# Reshaping a nanobody against a Spirochaetales protein

The target is a Spirochaetales bacterium protein annotated as dinitrogenase iron-molybdenum cofactor, possibly a single domain of it. Its site comprises a helix face, an adjoining strand and nearby loops.

Target sequence: MKKIAVASEGSRVSDHFGLCKDFMIYSVDGARINHVEMIANPGHKPCELPEFVETTGATTLITGSMGKAAAENFHRMGIEVILGVKGESEQAVQTYLKGELESSGNICDSWICEFFEN

Starting nanobody: QVQLVESGGGLVQAGGSLRLSCAVSGRTSSNDDLGWFRQAPGKEREFVATIIGLLNSPLYADSVKGRFTISRDTAKNMVFLQMNSLKIEDTALYYCAVGRRVTGLKLRRPDAYKYWGQGTQVTVSS

Predicted structure:
């Protein structure tokens, strides 16, 4: 059973990975969502958040944007990252399960994103 | 569907340079992984270089580090391989490839890439 994490603001995909309120962890079987767990953002330093997501067992992380350090960590961990996503968290997961969710946009490279993400 | 067309191959003397180009068209994403592979006669297809889509940063095979440079022009949807200090061992058919959300060491594996061009021949003579 695969797990998909969404960086979220309530039921919606968060614009920024490191600033999300919660992580919604979807346990999926094929195209079916079996379970959803909402876990509060632990408030760790941004560079520690990818390790936290790894502990949930997620192999995919969906968000609006993400800083370079976090993206490098996820890439090293073998966790798939999908950027540029907006709207309802569950809909994003459903679109992903259909193979139709595209990753778009760049990692955030401004000093303010690096400052908050690090 | 993604279409890839390589160009810029040819015959060059050892120590020379060539620049390969790859035109990418069809259904593409800015976060696609954009790689170059090569295949010498009787050998397996081998990794040369890739741009990691998520990070917009290059990854090179050890055998080409310092001699080859991968780059892209996102506006023109082009990928390039600048090959300097060419060696006879660099003789091969060079392929451009597109992968999607490939992570870690899988970027070095041909089976991680979904779309391939037909290749352009590079021949290095002494």
């Amino acid at each position: 059973m695969k797990k998909i994490a969404v960086a979220s603001e309530g039921s919606r995909v968060s614009d920024h990975f490191g600033l999300c309120k919660d992580f919604m962890i979807y346990s999926v079987d094929g195209a079916r969502i079996n379970h959803v767990e909402m876990i509060a953002n632990p408030g760790h330093k941004p560079c520690e958040l990818p390790e936290f997501v790894e502990t949930t067992g997620a192999t995919t992380l969906i968000t609006g944007s993400m800083g370079k350090a976090a993206a490098e960590n996820f890439h090293r961990m073998g966790i798939e990252v999908i950027l540029g996503v907006k709207g309802e968290s569950e809909q994003a997961v459903q679109t992903y399960l259909k193979g139709e969710l595209e990753s778009s946009g760049n990692i955030c490279d401004s000093w303010i994103c690096e400052f908050f993400e690090n | 569907q993604v279409q890839l067309v390589e160009s810029g191959g040819g015959l060059v003397q050892a120590g020379g340079s060539l620049r390969l180009s790859c035109a990418v068209s069809g259904r593409t994403s800015s976060n696609d992984d954009l790689g170059w592979f090569r295949q010498a006669p009787g050998k397996e297809r081998e990794f040369v270089a890739t741009i990691i889509g998520l990070l917009n940063s290059p990854l090179y095979a050890d055998s080409v580090k310092g001699r080859f440079t991968i780059s892209r022009d996102t506006a023109k949807n082009m990928v390039f391989l600048q090959m300097n200090s060419l060696k006879i061992e660099d003789t091969a058919l060079y392929y451009c490839a597109v992968g999607r959300r490939v992570t870690g060491l899988k970027l070095r594996r041909p089976d991680a890439y979904k779309y391939w061009g037909q290749g352009t021949q590079v021949t290095v003579s002494s």

Numbering runs sequentially along each chain, without an antibody scheme. All structures and binding changes come from a model's predictions rather than measurements.

Initially, the binder's CDR1 meets the target loop spanning Glu102 to Gly105, CDR2 rests on the helix and strand, and CDR3 reaches target Gly78, Glu80 and Ile82. Each trial makes replacements in the template, the best binder so far.

## Trial 1: V102I and L105D

Should V102I with L105D be a priority?

Prediction: Yes, binding rises.

In CDR3, Ile102 only grazes target His75, as valine did, and position 105 has no lasting contact either way. Binder Leu54 gains packing against target Ile107, but the contacts single out neither replacement. Both enter the template.

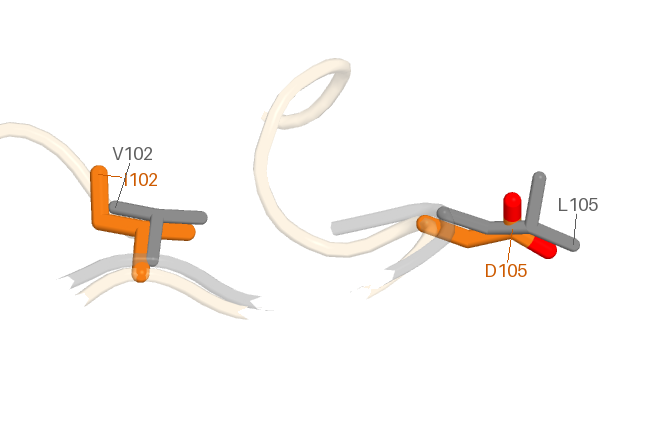
V102I and L105D, with old side chains gray and new ones orange; target residues, blue in these close-ups, are too distant to appear here. Only one of the repeated predictions is pictured each time, with dashes for its possible hydrogen bonds; only those that persist from model to model count as bonds in the text.

## Trial 2: S30F and L54V

Are S30F and L54V worth making?

Prediction: Probably not; binding falls sharply.

Binder Ser30 hydrogen-bonds to the target's Gly105 backbone, while Leu54 covers its Ala71, Val81, Leu83 and Ile107. The variant has no reliable pose. Phenylalanine lacks the hydroxyl and valine has less reach, so either could be responsible.

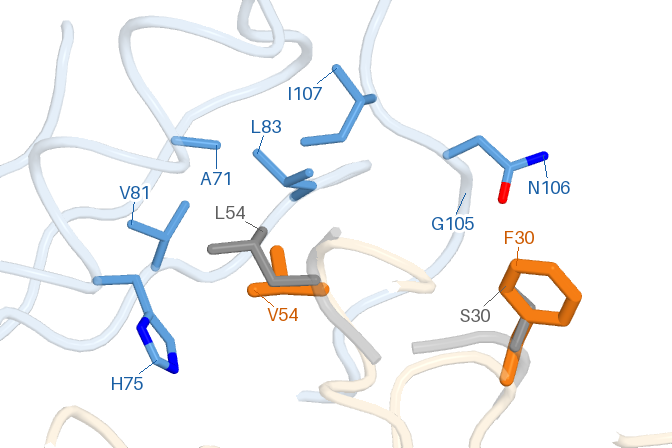
S30F and L54V with target Ala71, Val81, Leu83 and Gly105.

## Trial 3: S30Y and I52L

How does the S30Y, I52L variant bind relative to the template?

Prediction: Much more weakly.

No convincing complex emerges. Tyrosine may be too long to reproduce serine's bond to target Gly105, or leucine's different branching may disturb CDR2's packing on target His75.

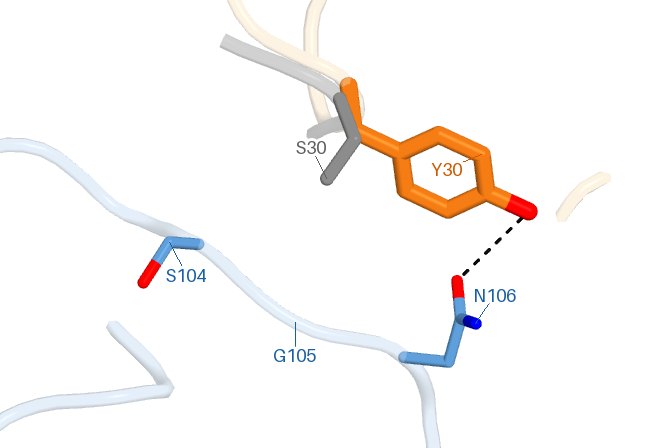
S30Y beside target Ser104, Gly105 and Asn106.

## Trial 4: L54M and T103S

Following L54M and T103S, how does binding compare?

Prediction: It is far worse.

The model cannot place this binder confidently. Methionine brings a flexible chain to Leu54's hydrophobic patch, and serine removes a methyl from Thr103, which lies against target Gly78. Either might loosen the fit.

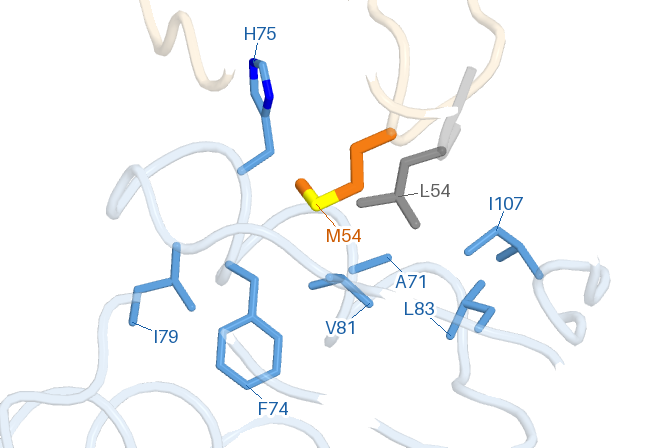
L54M near target Ala71, Val81, Leu83 and Ile107.

## Trial 5: T28H and R101K

Do T28H and R101K deserve priority?

Prediction: No, binding drops steeply.

Binder Thr28 has no stable contact, whereas Arg101 packs against target Glu80 and Ile82 and forms a salt bridge with Glu80. Lysine keeps the charge, but with an uncertain pose and two replacements, the cause stays open.

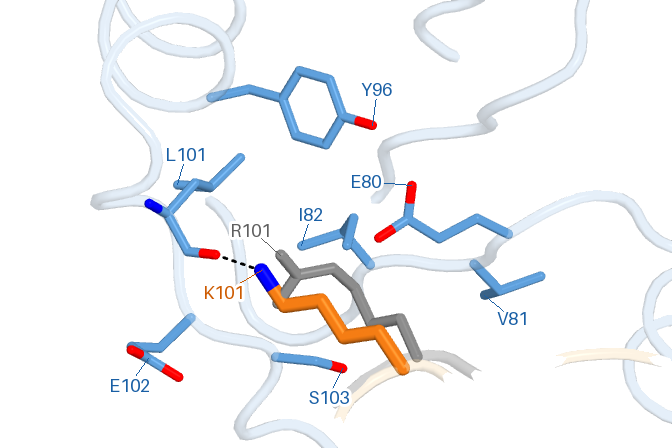
R101K near target Glu80 and Ile82.

## Trial 6: N31L

Is N31L worth trying?

Prediction: Probably not; binding falls.

Binder Asn31 hydrogen-bonds to target Ser103 and the backbone of Ser104 and Gly105. Leucine still packs on both serines, but its side chain cannot hydrogen-bond. That loss apparently outweighs new CDR3 bonds to the target's Gly78 and His75 backbone.

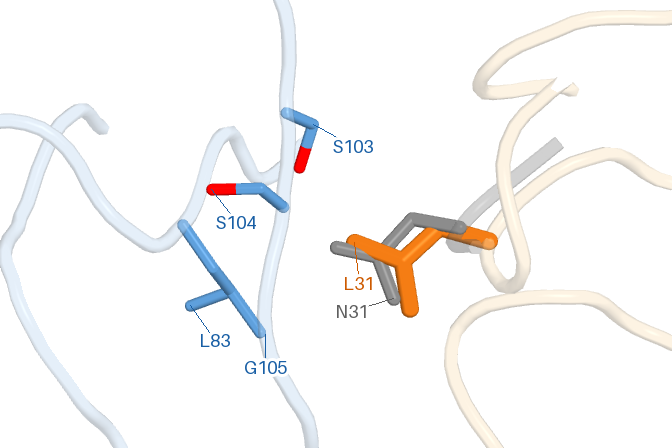
N31L against target Ser103, Ser104 and Gly105.

## Trial 7: R101G and T103L

How tightly does the R101G, T103L variant bind?

Prediction: Far less tightly than the template.

Glycine removes the side chain that pairs with target Glu80, while leucine adds bulk where threonine meets target Gly78. No dependable pose remains to separate these effects.

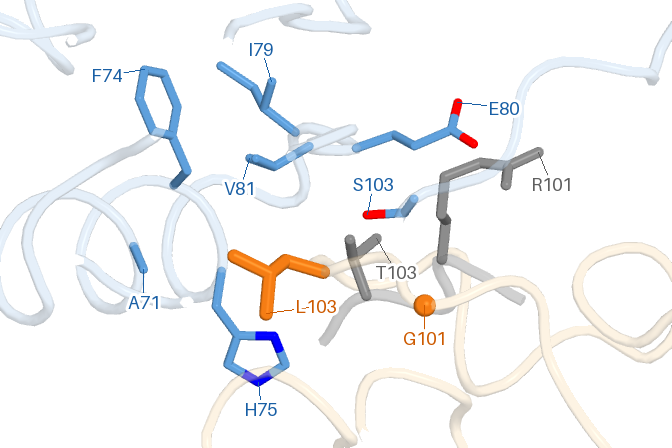
R101G and T103L near target His75, Ile79 and Glu80.

## Trial 8: L54P and R101T

Where do L54P and R101T leave binding?

Prediction: Far below the template's.

The binder's placement becomes uncertain. Proline constrains CDR2 and offers less surface to the hydrophobic patch; threonine cannot form arginine's salt bridge with target Glu80. Both could contribute.

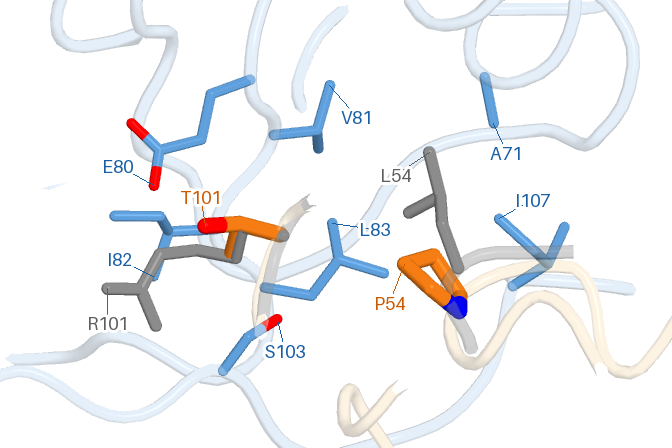
L54P and R101T laid onto the template's pose, with target Ala71, Glu80, Val81 and Leu83.

## Trial 9: L55W and L107I

Should L55W with L107I take priority?

Prediction: No particular reason; binding is about unchanged.

Tryptophan keeps Leu55's contacts with target Ala71, Glu72 and His75 and adds target Lys68 and Ile107, the latter lost by binder Leu54. Binder position 107 stops brushing His75, while CDR3 gains contacts elsewhere. There seems to be room for a large ring, but the template stays.

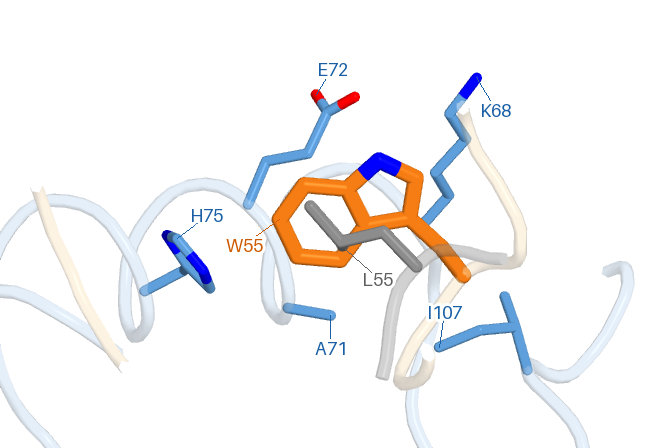
L55W with target Lys68, Ala71, Glu72, His75 and Ile107.

## Trial 10: R100K

Is R100K worthwhile?

Prediction: Probably, yes; a gain is expected.

In CDR3, Arg100 hardly reaches target Glu102, whereas lysine forms a salt bridge with it, suggesting a better-placed charge. Binder Gly104 also gains a backbone hydrogen bond with target His75. Although binder Asp32 now sits near the like-charged Glu102, R100K joins the template.

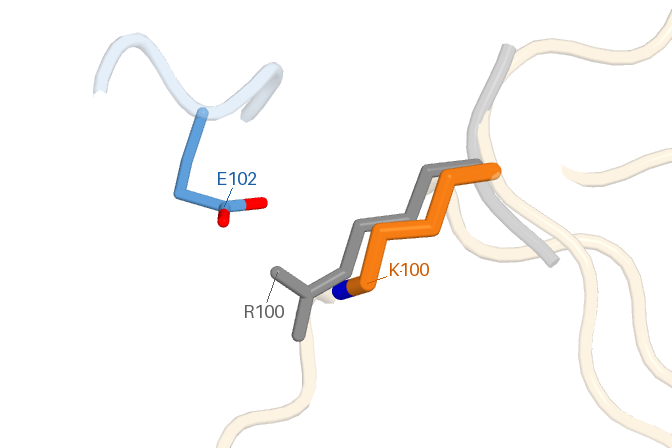
R100K beside target Glu102.

## Trial 11: R101N and L107I

How does the R101N, L107I variant bind?

Prediction: More tightly than the template.

Asparagine trades the salt bridge with target Glu80 for a hydrogen bond, still packing there but leaving Ile82. Binder position 107 loses its packing on target His75, while binder Ile102's backbone gains a hydrogen bond to that histidine. CDR3 may settle better, though neither replacement is tested alone. Both carry forward.

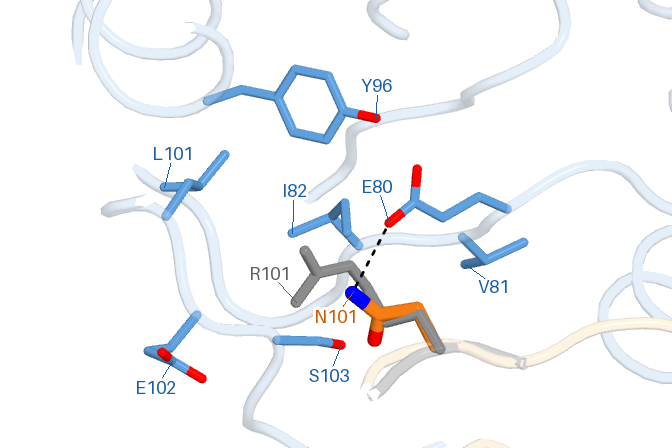
R101N near target Glu80 and Ile82.

## Trial 12: N101G and T103L

After N101G and T103L, how does the binder compare?

Prediction: It binds far worse.

The pose shifts. Gly101 leaves target Glu80 and bonds through its backbone to target Ser103, while leucine lies on Ala71 and Val81 instead of Gly78. Despite other new contacts, CDR1 loses its salt bridge to target Glu102 and hydrogen bonds to Ser103, plausibly a costly exchange.

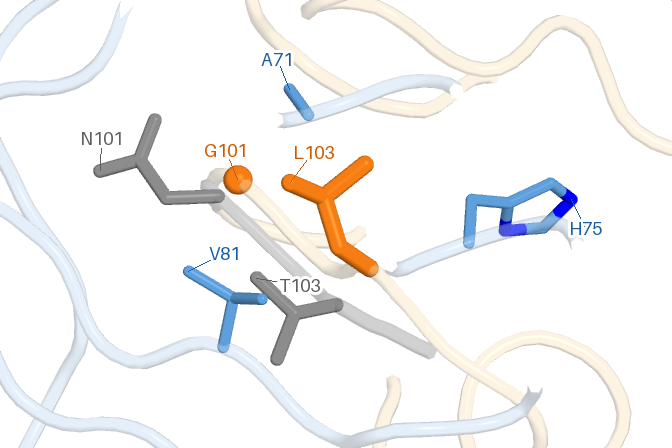
N101G and T103L with target Ala71, His75 and Val81, the old binder laid onto the new pose.

## Trial 13: L54W

Should L54W be prioritized?

Prediction: No, binding falls greatly.

Leucine sits against target Ala71, Val81 and Leu83; tryptophan yields no trustworthy pose. With the earlier replacements here, this suggests that the patch needs a particular shape as well as hydrophobicity.

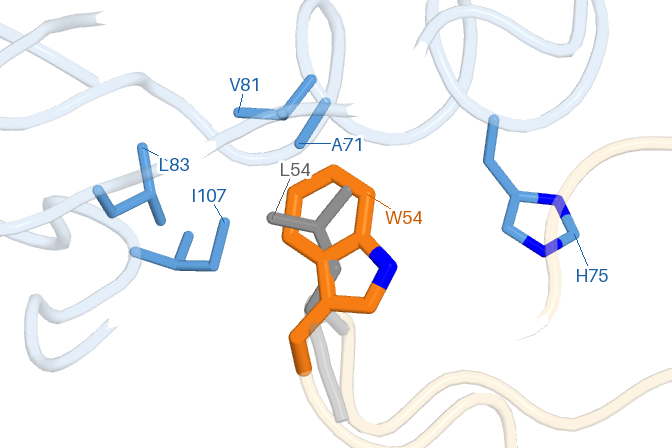
L54W near target Ala71, Val81 and Leu83.

## Trial 14: L54W and K100R

Is L54W worth pairing with K100R?

Prediction: Probably not; a large loss is expected.

The pose is again unresolved. Reverting to arginine removes the lysine that bridges to target Glu102, but tryptophan alone suffices for such a loss.

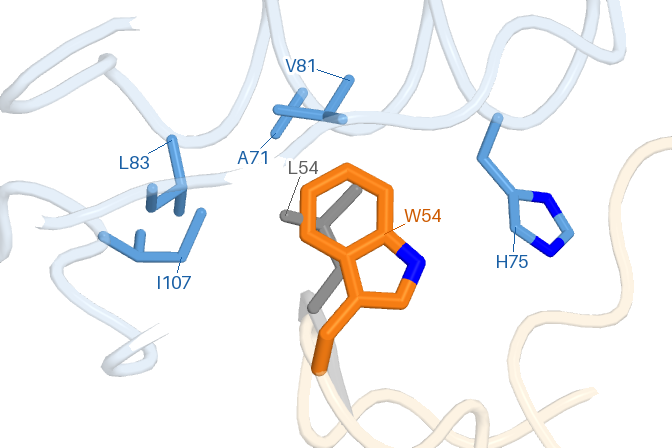
L54W with target Ala71, His75, Val81 and Leu83.

## Trial 15: N31L and L54W

How well does the N31L, L54W variant bind?

Prediction: Much more weakly than the template.

Two individually unfavorable replacements now alter both CDR1's hydrogen bonding and CDR2's hydrophobic packing. No credible pose results, and nothing suggests compensation.

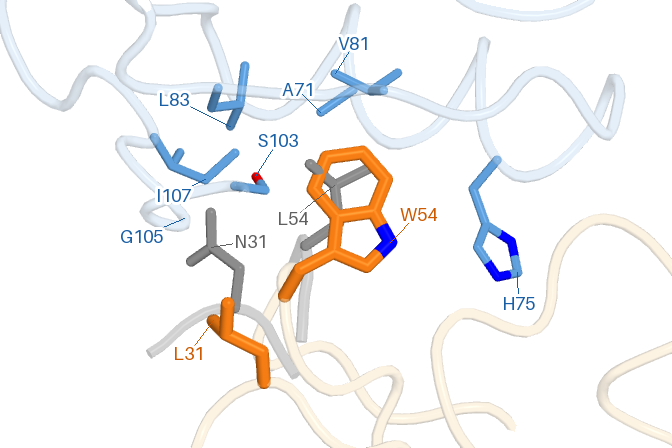
N31L and L54W near target Val81, Leu83, Ser103 and Gly105.

## Trial 16: K106R

Following K106R, how does binding compare?

Prediction: It is comparable.

Neither side chain at this CDR3 position holds a contact with the target, and the charge is conserved, which probably explains the indifference. The template keeps lysine.

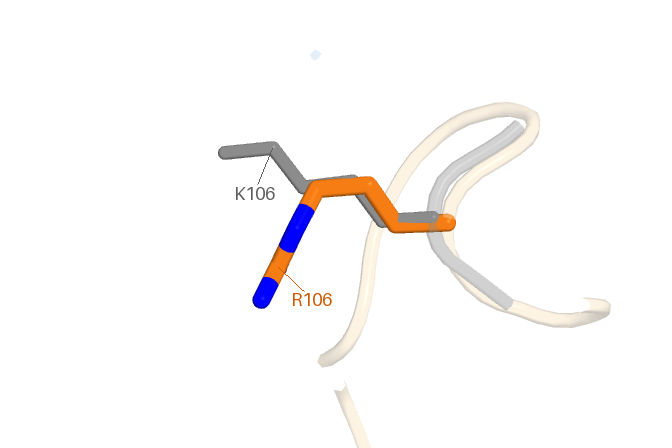
K106R, with no target residue close enough to draw.

## Trial 17: T103L

Does T103L merit priority?

Prediction: No, binding declines sharply.

Leucine keeps threonine's packing on target Gly78 and adds Ile79 and Glu80, so the contacts do not explain the loss. Threonine's size or branching may suit the loop better. This replacement could also account for trials 7 and 12.

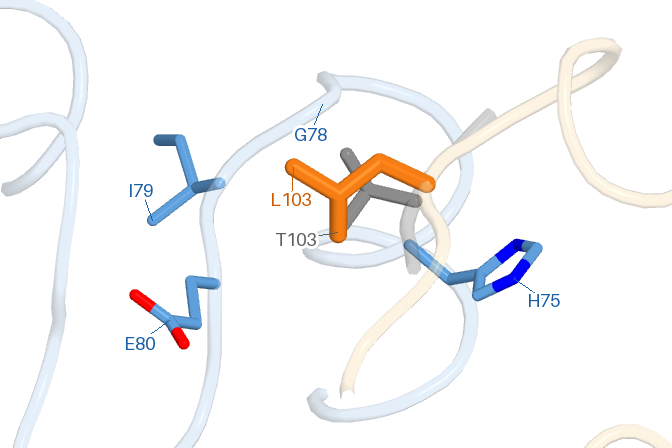
T103L against target Gly78, Ile79 and Glu80.

## The final design

The best design, from trial 11, carries R100K, R101N, V102I, L105D and L107I. It is predicted to bind far better than the start, with moderate confidence in the interface.

Final sequence: QVQLVESGGGLVQAGGSLRLSCAVSGRTSSNDDLGWFRQAPGKEREFVATIIGLLNSPLYADSVKGRFTISRDTAKNMVFLQMNSLKIEDTALYYCAVGKNITGDKIRRPDAYKYWGQGTQVTVSS

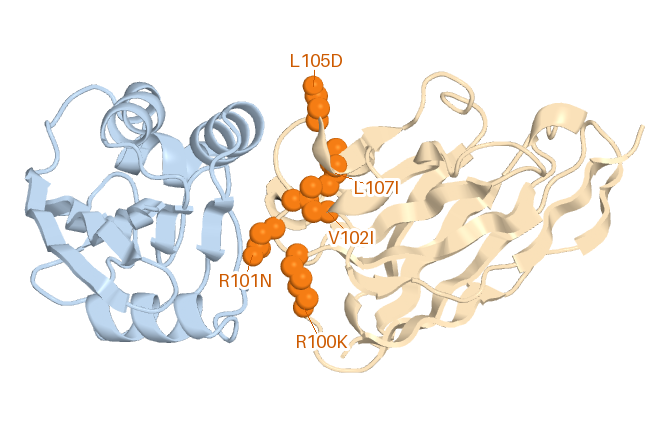
The final complex, target pale blue and binder pale orange, with changed side chains as orange spheres.

## What this target wants

The predictions favor leucine at binder position 54 on the target's Ala71, Val81 and Leu83 patch, flanked by hydrophobic residues at 52 and 55 along the helix. The target's Glu102 to Gly105 loop suits polar partners: Asn31 and Ser29 for hydrogen bonds, Arg27 and Lys100 for salt bridges, though only positions 31 and 100 are tested.

In CDR3, they favor threonine at 103 against target Gly78 and backbone hydrogen bonds to target His75. Target Glu80 needs no opposite charge, since the best design meets it with Asn101.

They argue against tryptophan at binder position 54 and leucine at 31 or 103. Aromatics at 30, other replacements at 54, and lysine, glycine or threonine at 101 also fare poorly, but only in pairs, so those warnings are less certain.